# Mutating a minibinder against a NifU N-terminal domain protein

The target is the NIF system FeS cluster assembly NifU N-terminal domain-containing protein from the Microgenomates group.

Target sequence: MNSAYRDEILEHYREPLNYGKLLSCTVSSKQTNPFCGDEIEIYVKFDKNFLGVLANPPPRWTWAIQEIAFTGKGCAISIAGASMLTEYAKGKTKKELTKFSQEDMLRLLGIEVSETRKKCALLGWSILQDCLSNN

Starting binder, the first template: PPSYAELRALLRALRAARSPEQRIELVERFRRVFREGEREAGSDEAARRAYRRLRLSFRVVLRWDAIRRN

Predicted starting complex, target first:
């Protein structure tokens, strides 16, 4: 594991980006890791008028993330993952984010994770995908 | 501080950038202005924290850009 990336993980853990509730959100979703009790909630506000054409309702996959935030508690990898993912997701469309794979999430994290820690690394990713599918 | 506001604007521009040339210019400018901001902050802990958080955001933007190029 590259020590510079490990230090970055710890910085995200200690002072995560986008931390807080988003009271005026389109959707939110909360999940826990049942084996270690990590808990994360992600709040998303979509810009549904991204294209501005209402005569042919725009497909929902063209909606863009206007605002995104998260709260939670858990291990450094879970929290840093949510911090990095929510920062990446700003301004992205549903189409772009549904194509963002589990492997992409692990690459974004920038460290190798054991099979045991993959659930921690992917918790925020799983929640974001749930937010994208529930509207 | 003027460096903080400029860095926020540069991050916004980086997210919107459409060409590799534009991104390279914005990255170089971000790095120059960031060094100036660190000098401005000196020993002010609140300012140092604010710049540290901007650096984290910048690194996320850079890392994803590298992932896309694979």
């Amino acid at each position: 594991m590259n020590s510079a990336y490990r230090d970055e993980i710890l910085e995200h853990y200690r002072e995560p980006l986008n931390y807080g509730k988003l009271l005026s959100c389109t959707v939110s979703s909360k999940q826990t890791n049942p084996f270690c009790g990590d808990e994360i909630e992600i709040y998303v506000k979509f810009d549904k008028n991204f294209l501005g054409v209402l005569a042919n309702p725009p497909p929902r996959w063209t909606w863009a993330i206007q605002e995104i935030a998260f709260t939670g508690k858990g291990c450094a990898i879970s929290i840093a993952g949510a911090s990095m993912l929510t920062e990446y997701a700003k301004g992205k469309t549903k189409k772009e984010l549904t194509k963002f794979s589990q492997e992409d999430m692990l690459r974004l994290l920038g460290i190798e994770v054991s099979e045991t820690r993959k659930k921690c690394a992917l918790l925020g990713w799983s929640i974001l995908q749930d937010c994208l599918s529930n509207n | 501080p003027p460096s903080y506001a400029e860095l926020r604007a540069l991050l916004r521009a980086l997210r919107a950038a459409r060409s590799p040339e534009q991104r390279i210019e914005l990255v170089e400018r971000f790095r120059r202005v960031f060094r100036e901001g660190e000098r401005e902050a000196g020993s002010d802990e609140a300012a140092r924290r604010a710049y540290r958080r901007l650096r984290l955001s910048f690194r996320v933007v850079l890392r994803w850009d590298a992932i896309r190029r694979n």

All structures and effects on binding here are computed, not measured, and may be mistaken.

## Mutant 1: aspartate in place of Glu28, glutamine in place of Asn70

The binder's Glu28, in helix 2, has no stable contact with the target, and its terminal Asn70 only grazes target Arg107. Predicted binding is about the same, so the template stays. Asp28 is also free of the target and Gln70 still brushes Arg107, both keeping the old chemistry.

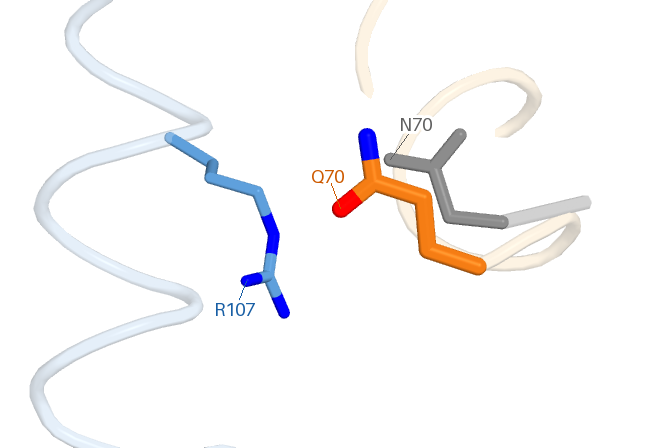
Glutamine in place of Asn70 near Arg107, with the old side chain gray, the new one orange and the target's residues blue. Throughout, dashed lines are the polar contacts of just the one model drawn; a bond that most other predictions lack is treated as absent in the text.

## Mutant 2: glutamine in place of Asn70

Here the only mutation is at the binder's last residue, which lightly touches target Arg107. The mutant is neither a better nor a poorer predicted binder. Gln70 makes no lasting contact, suggesting that the light touch contributes little.

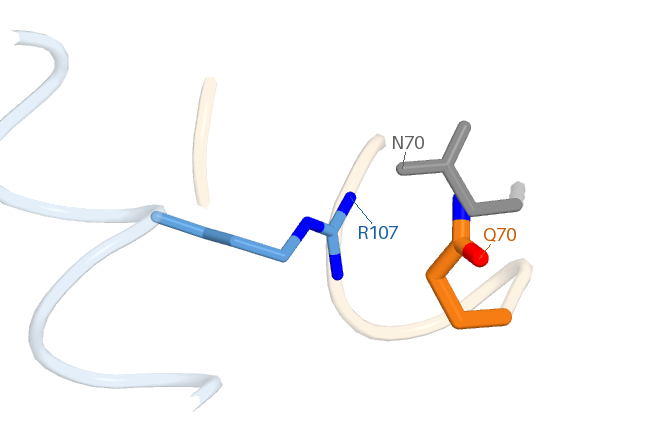
Glutamine in place of Asn70, with target Arg107.

## Mutant 3: phenylalanine in place of Leu56

Leu56, on the binder's helix 3, rests against target Glu11, His12 and Leu17. With phenylalanine, the design is predicted to bind more weakly and is set aside. Phe56 touches the same residues, while binder Arg63 loses target Met84. A broad, rigid ring may fit here less comfortably than leucine.

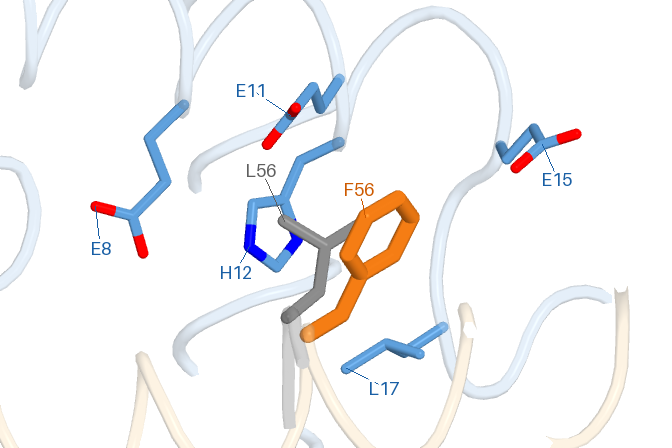
Phenylalanine in place of Leu56, among target Glu11, His12 and Leu17.

## Mutant 4: glutamate in place of Leu56, phenylalanine in place of Arg59

This mutant changes Leu56 together with Arg59, which lies against target Glu8 one helical turn along. It is a poorer predicted binder than the template. Glu56 loses target His12 and Leu17 and brings its negative charge close to Glu8 and Glu11, while Phe59 hardly reaches Glu8. Repulsion is a likely cost, though either mutation could contribute.

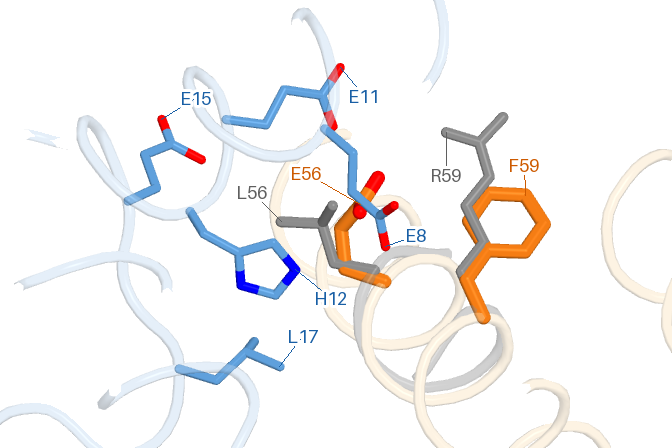
Glutamate in place of Leu56 and phenylalanine in place of Arg59, near target Glu8, Glu11, His12 and Leu17.

## Mutant 5: aspartate in place of both Trp64 and Ile67

Late in helix 3, Trp64 covers target Tyr88, Phe100 and Asp104, and Ile67 meets target Arg107 and Leu108. Predicted binding hardly moves, and the template is kept. Asp64 retains Tyr88 and forms a salt bridge with target Lys92, while Asp67 only skims Arg107. The new charge pair may offset the lost nonpolar packing.

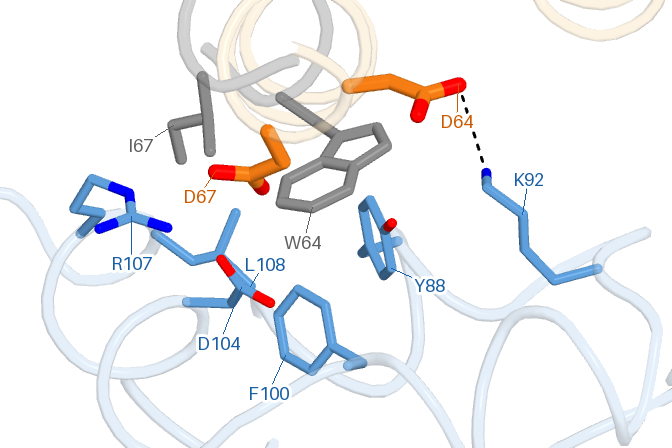
Aspartate in place of Trp64 and Ile67, with target Tyr88, Lys92, Phe100, Asp104, Arg107 and Leu108.

## Mutant 6: asparagine in place of Arg69

Arg69, at the end of helix 3, does not engage the target. The mutation leaves predicted binding essentially unchanged. Asn69 makes no stable contact either, so this charge seems dispensable.

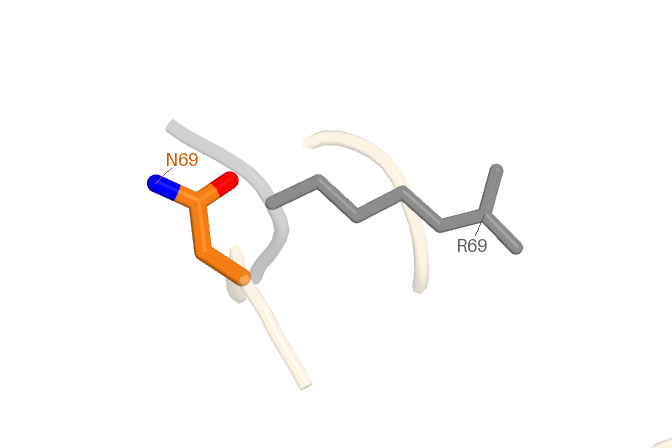
Asparagine in place of Arg69, with no target residue close enough to draw.

## Mutant 7: glutamate in place of Ala5, alanine in place of Ser57

Ala5 in helix 1 has no regular target partner, whereas Ser57 in helix 3 touches and hydrogen-bonds to target Glu87. The mutant is predicted to bind about as tightly as the template. Glu5 finds no partner, and Ala57 keeps the packing without the hydrogen bond, which therefore appears nonessential.

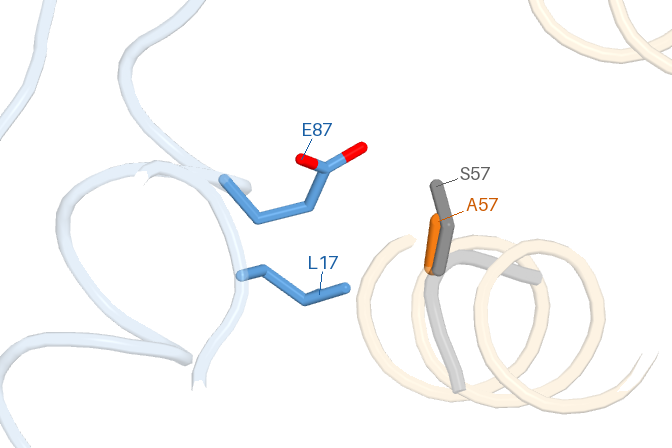
Alanine in place of Ser57, with target Leu17 and Glu87.

## Mutant 8: tyrosine in place of Arg49

Arg49 in helix 3 lies against target Glu15 and forms a salt bridge with it. Tyrosine makes no clear difference to predicted binding. Tyr49 scarcely reaches Glu15, but binder Arg53 now packs there and binder Arg52 keeps its own salt bridge, so these neighbors may compensate.

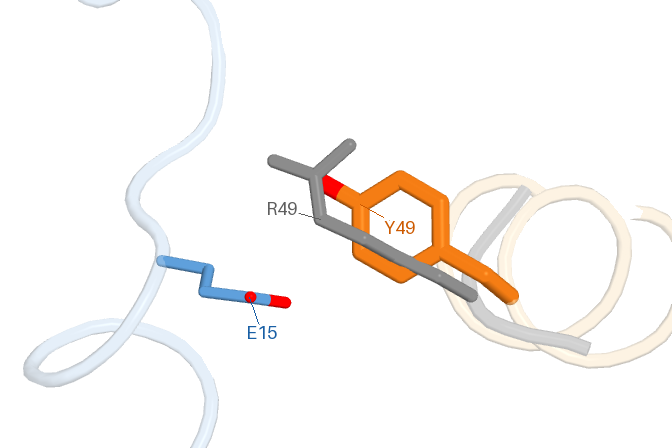
Tyrosine in place of Arg49, beside target Glu15.

## Mutant 9: alanine in place of Ser3

Ser3, at the start of helix 1, holds no target contact. The result is a comparable predicted binder. Ala3 also stays off the target, and small contact shifts around binder Arg63, Trp64 and Ile67 bring no evident gain.

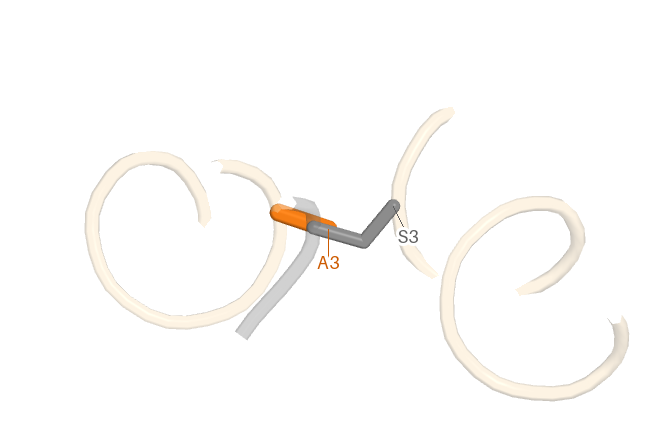
Alanine in place of Ser3, with no target residue close enough to draw.

## Mutant 10: lysine in place of Leu56

This mutation puts a positive charge where leucine meets target Glu11, His12 and Leu17. Predicted binding holds level, and the template is unchanged.

Lys56 preserves that packing, hydrogen-bonds to the backbone of target Glu11 and Glu15, and forms a salt bridge with Glu15. Meanwhile binder Arg49 loses its bridge to Glu15, and Arg53 its hydrogen bond to target Pro16, so gains may cancel losses. A flexible, positive chain plausibly suits this acidic patch better than a ring or another acid.

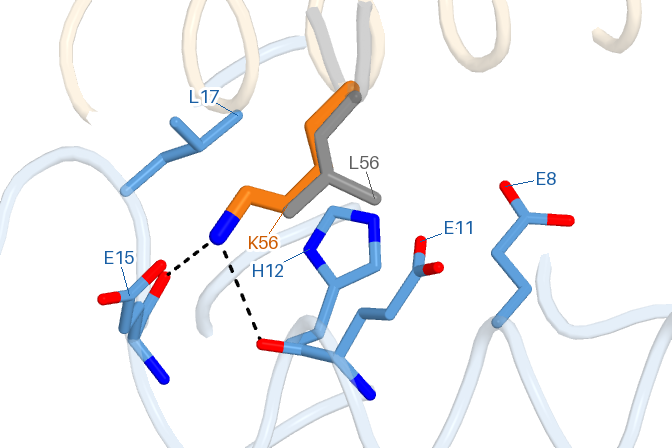
Lysine in place of Leu56, among target Glu11, His12, Glu15 and Leu17.

## Mutant 11: histidine in place of Arg15, tyrosine in place of Val60

Arg15 in helix 1 forms a salt bridge with target Glu87, close to the like charge of target Lys90. Val60 in helix 3 sits against target Met84, Glu87 and Tyr88. This mutant is predicted to bind far more weakly and is dropped. No reliable bound arrangement emerges, so new contacts cannot be read. Crowding by tyrosine, loss of the salt bridge or both could be responsible.

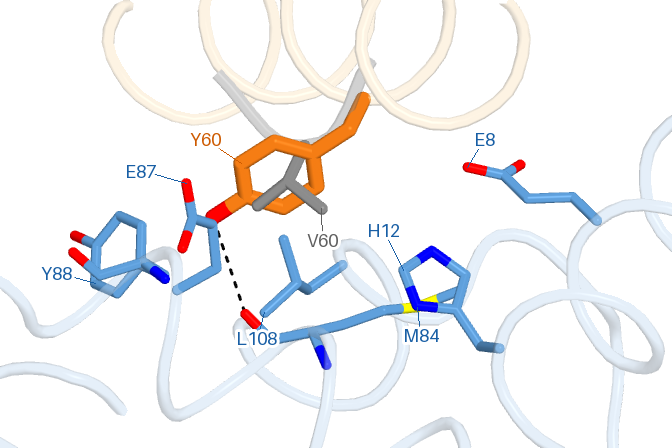
Tyrosine in place of Val60, with target His12, Met84, Glu87 and Tyr88.

## Mutant 12: asparagine in place of Val60, aspartate in place of Ile67

Polar side chains replace Val60, beside target Met84, Glu87 and Tyr88, and Ile67, beside target Arg107 and Leu108. The pair gives a much poorer predicted binder. Asn60 hydrogen-bonds to the backbone of Met84 and touches Glu87 but loses Tyr88, and Asp67 has no stable contact. Since Asp67 is tolerated in mutant 5, suspicion falls on a polar group at position 60, although that mutation is not isolated.

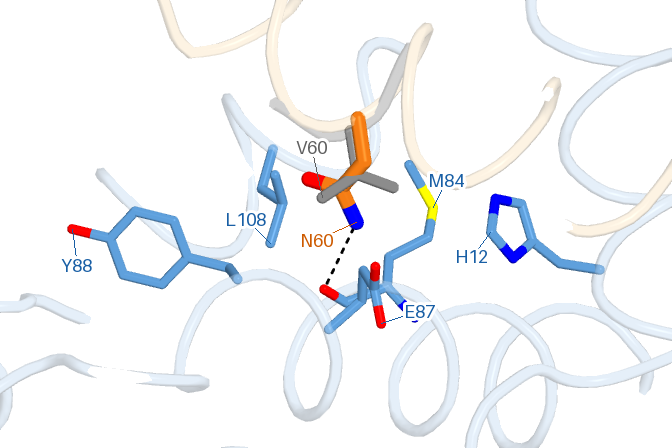
Asparagine in place of Val60, with target Met84, Glu87 and Tyr88.

## Mutant 13: leucine in place of Val60

A somewhat larger aliphatic residue takes over from valine against target Met84, Glu87 and Tyr88. Predicted binding is on a par with the template, which remains in use. Leu60 keeps Met84 and Glu87 and trades Tyr88 for target His12. Modest size and nonpolar character may matter more here than the exact partners.

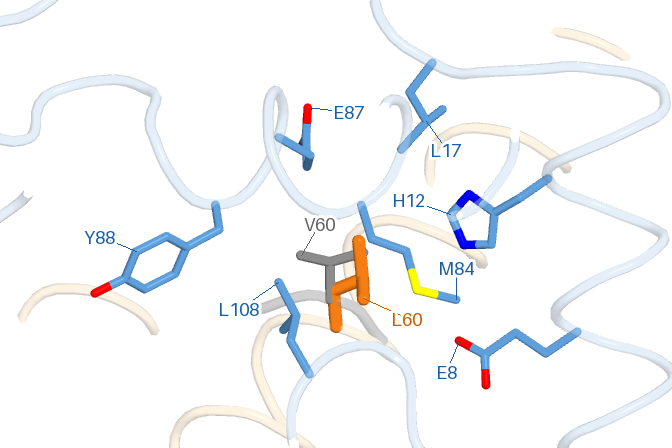
Leucine in place of Val60, with target His12, Met84, Glu87 and Tyr88.

## Mutant 14: leucine in place of Arg59, isoleucine in place of Val61

In helix 3, Arg59 lies against target Glu8 without a salt bridge, and Val61 makes no regular target contact. The mutant is predicted to bind more tightly and becomes the template. Leu59 still packs against Glu8, and Ile61 stays off the target. Leucine may cover the glutamate's carbon chain with less flexibility to lose, or isoleucine may steady the binder's fold. The contacts do not settle which mutation helps.

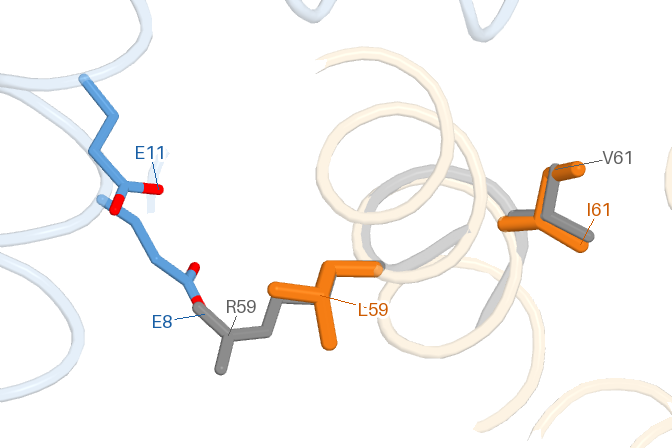
Leucine in place of Arg59 and isoleucine in place of Val61, near target Glu8 and Glu11.

## Mutant 15: glutamine in place of Asn70

The terminal mutation returns on the template carrying Leu59 and Ile61, where Asn70 still grazes target Arg107. This time it gives a better predicted binder and is carried forward. Gln70 has no lasting target contact, so the contacts do not explain the gain. Given mutants 1 and 2, it may depend on the surrounding sequence.

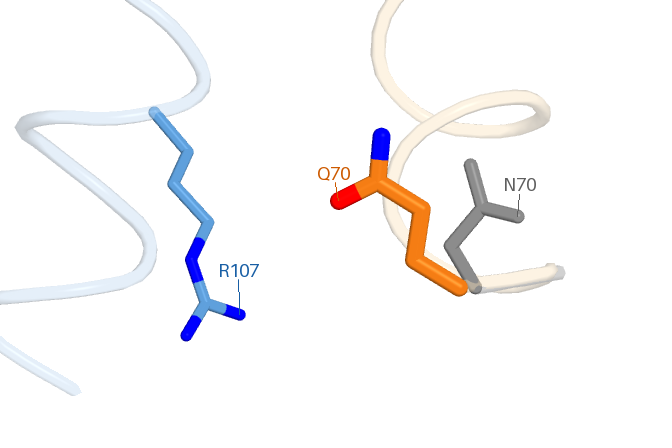
Glutamine in place of Asn70, with target Arg107.

## Mutant 16: asparagine in place of Pro1, arginine in place of Ala9

Neither the binder's first residue nor Ala9 in helix 1 engages the target. Predicted binding stays much as it is, and the mutations are not kept. Asn1 and Arg9 also lack stable contacts, probably leaving the interface undisturbed.

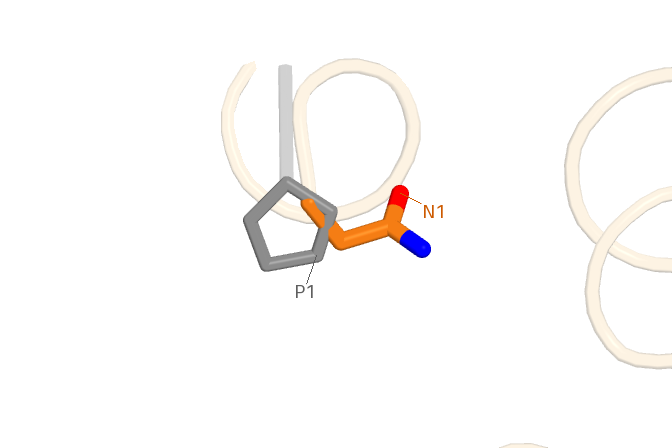
Asparagine in place of Pro1, with no target residue close enough to draw.

## Mutant 17: phenylalanine in place of Tyr51

Tyr51 is on helix 3 but has no regular target partner. Removing its hydroxyl has no appreciable effect on predicted binding, so the template stands. Phe51 likewise stays off the target, and a hydrogen bond from binder Arg53 to the backbone of target Glu15 appears without evident benefit.

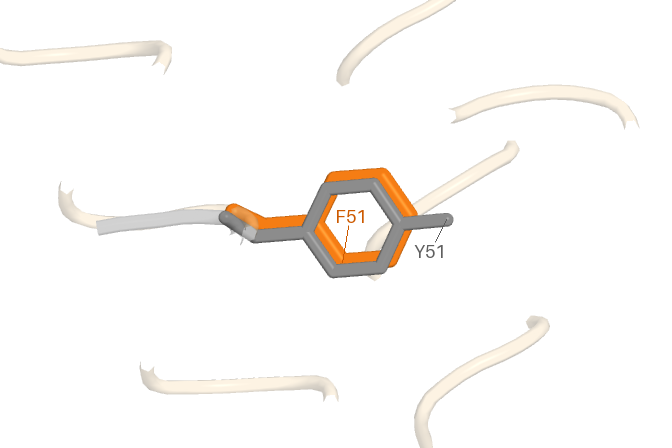
Phenylalanine in place of Tyr51, with no target residue close enough to draw.

## The final template and what the target wants

The best design is mutant 15, carrying Leu59, Ile61 and Gln70. It has a confidently modelled interface and is predicted to bind far more tightly than the starting binder.

Final sequence: PPSYAELRALLRALRAARSPEQRIELVERFRRVFREGEREAGSDEAARRAYRRLRLSFLVILRWDAIRRQ

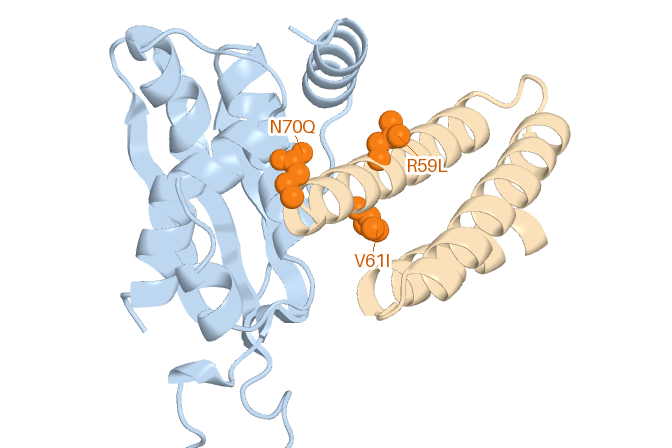
The final complex, with the target pale blue, the binder pale orange and the side chains that differ from the start as orange spheres.

The predictions favor an interface carried by helix 3, with modestly sized aliphatic residues at its center. Binder position 60 suits valine or leucine against target Met84 and Glu87. Position 56 suits leucine or lysine against target Glu11, His12 and Leu17. Leu59, against target Glu8, is favored together with Ile61, and Gln70 helps only in that background.

Positive side chains surround this center in the model: binder Arg15 pairs with target Glu87, Arg49 and Arg52 with Glu15, Arg55 with Glu11, and Arg63 with Glu8. Arg63 also hydrogen-bonds to the backbone of target Leu108 and Leu109, though it is never mutated. Positions 49 and 57 tolerate change, as do 64 and 67 when both become aspartate.

The predictions argue against phenylalanine at 56 and, on the weaker evidence of paired mutations, against glutamate at 56 and tyrosine or asparagine at 60.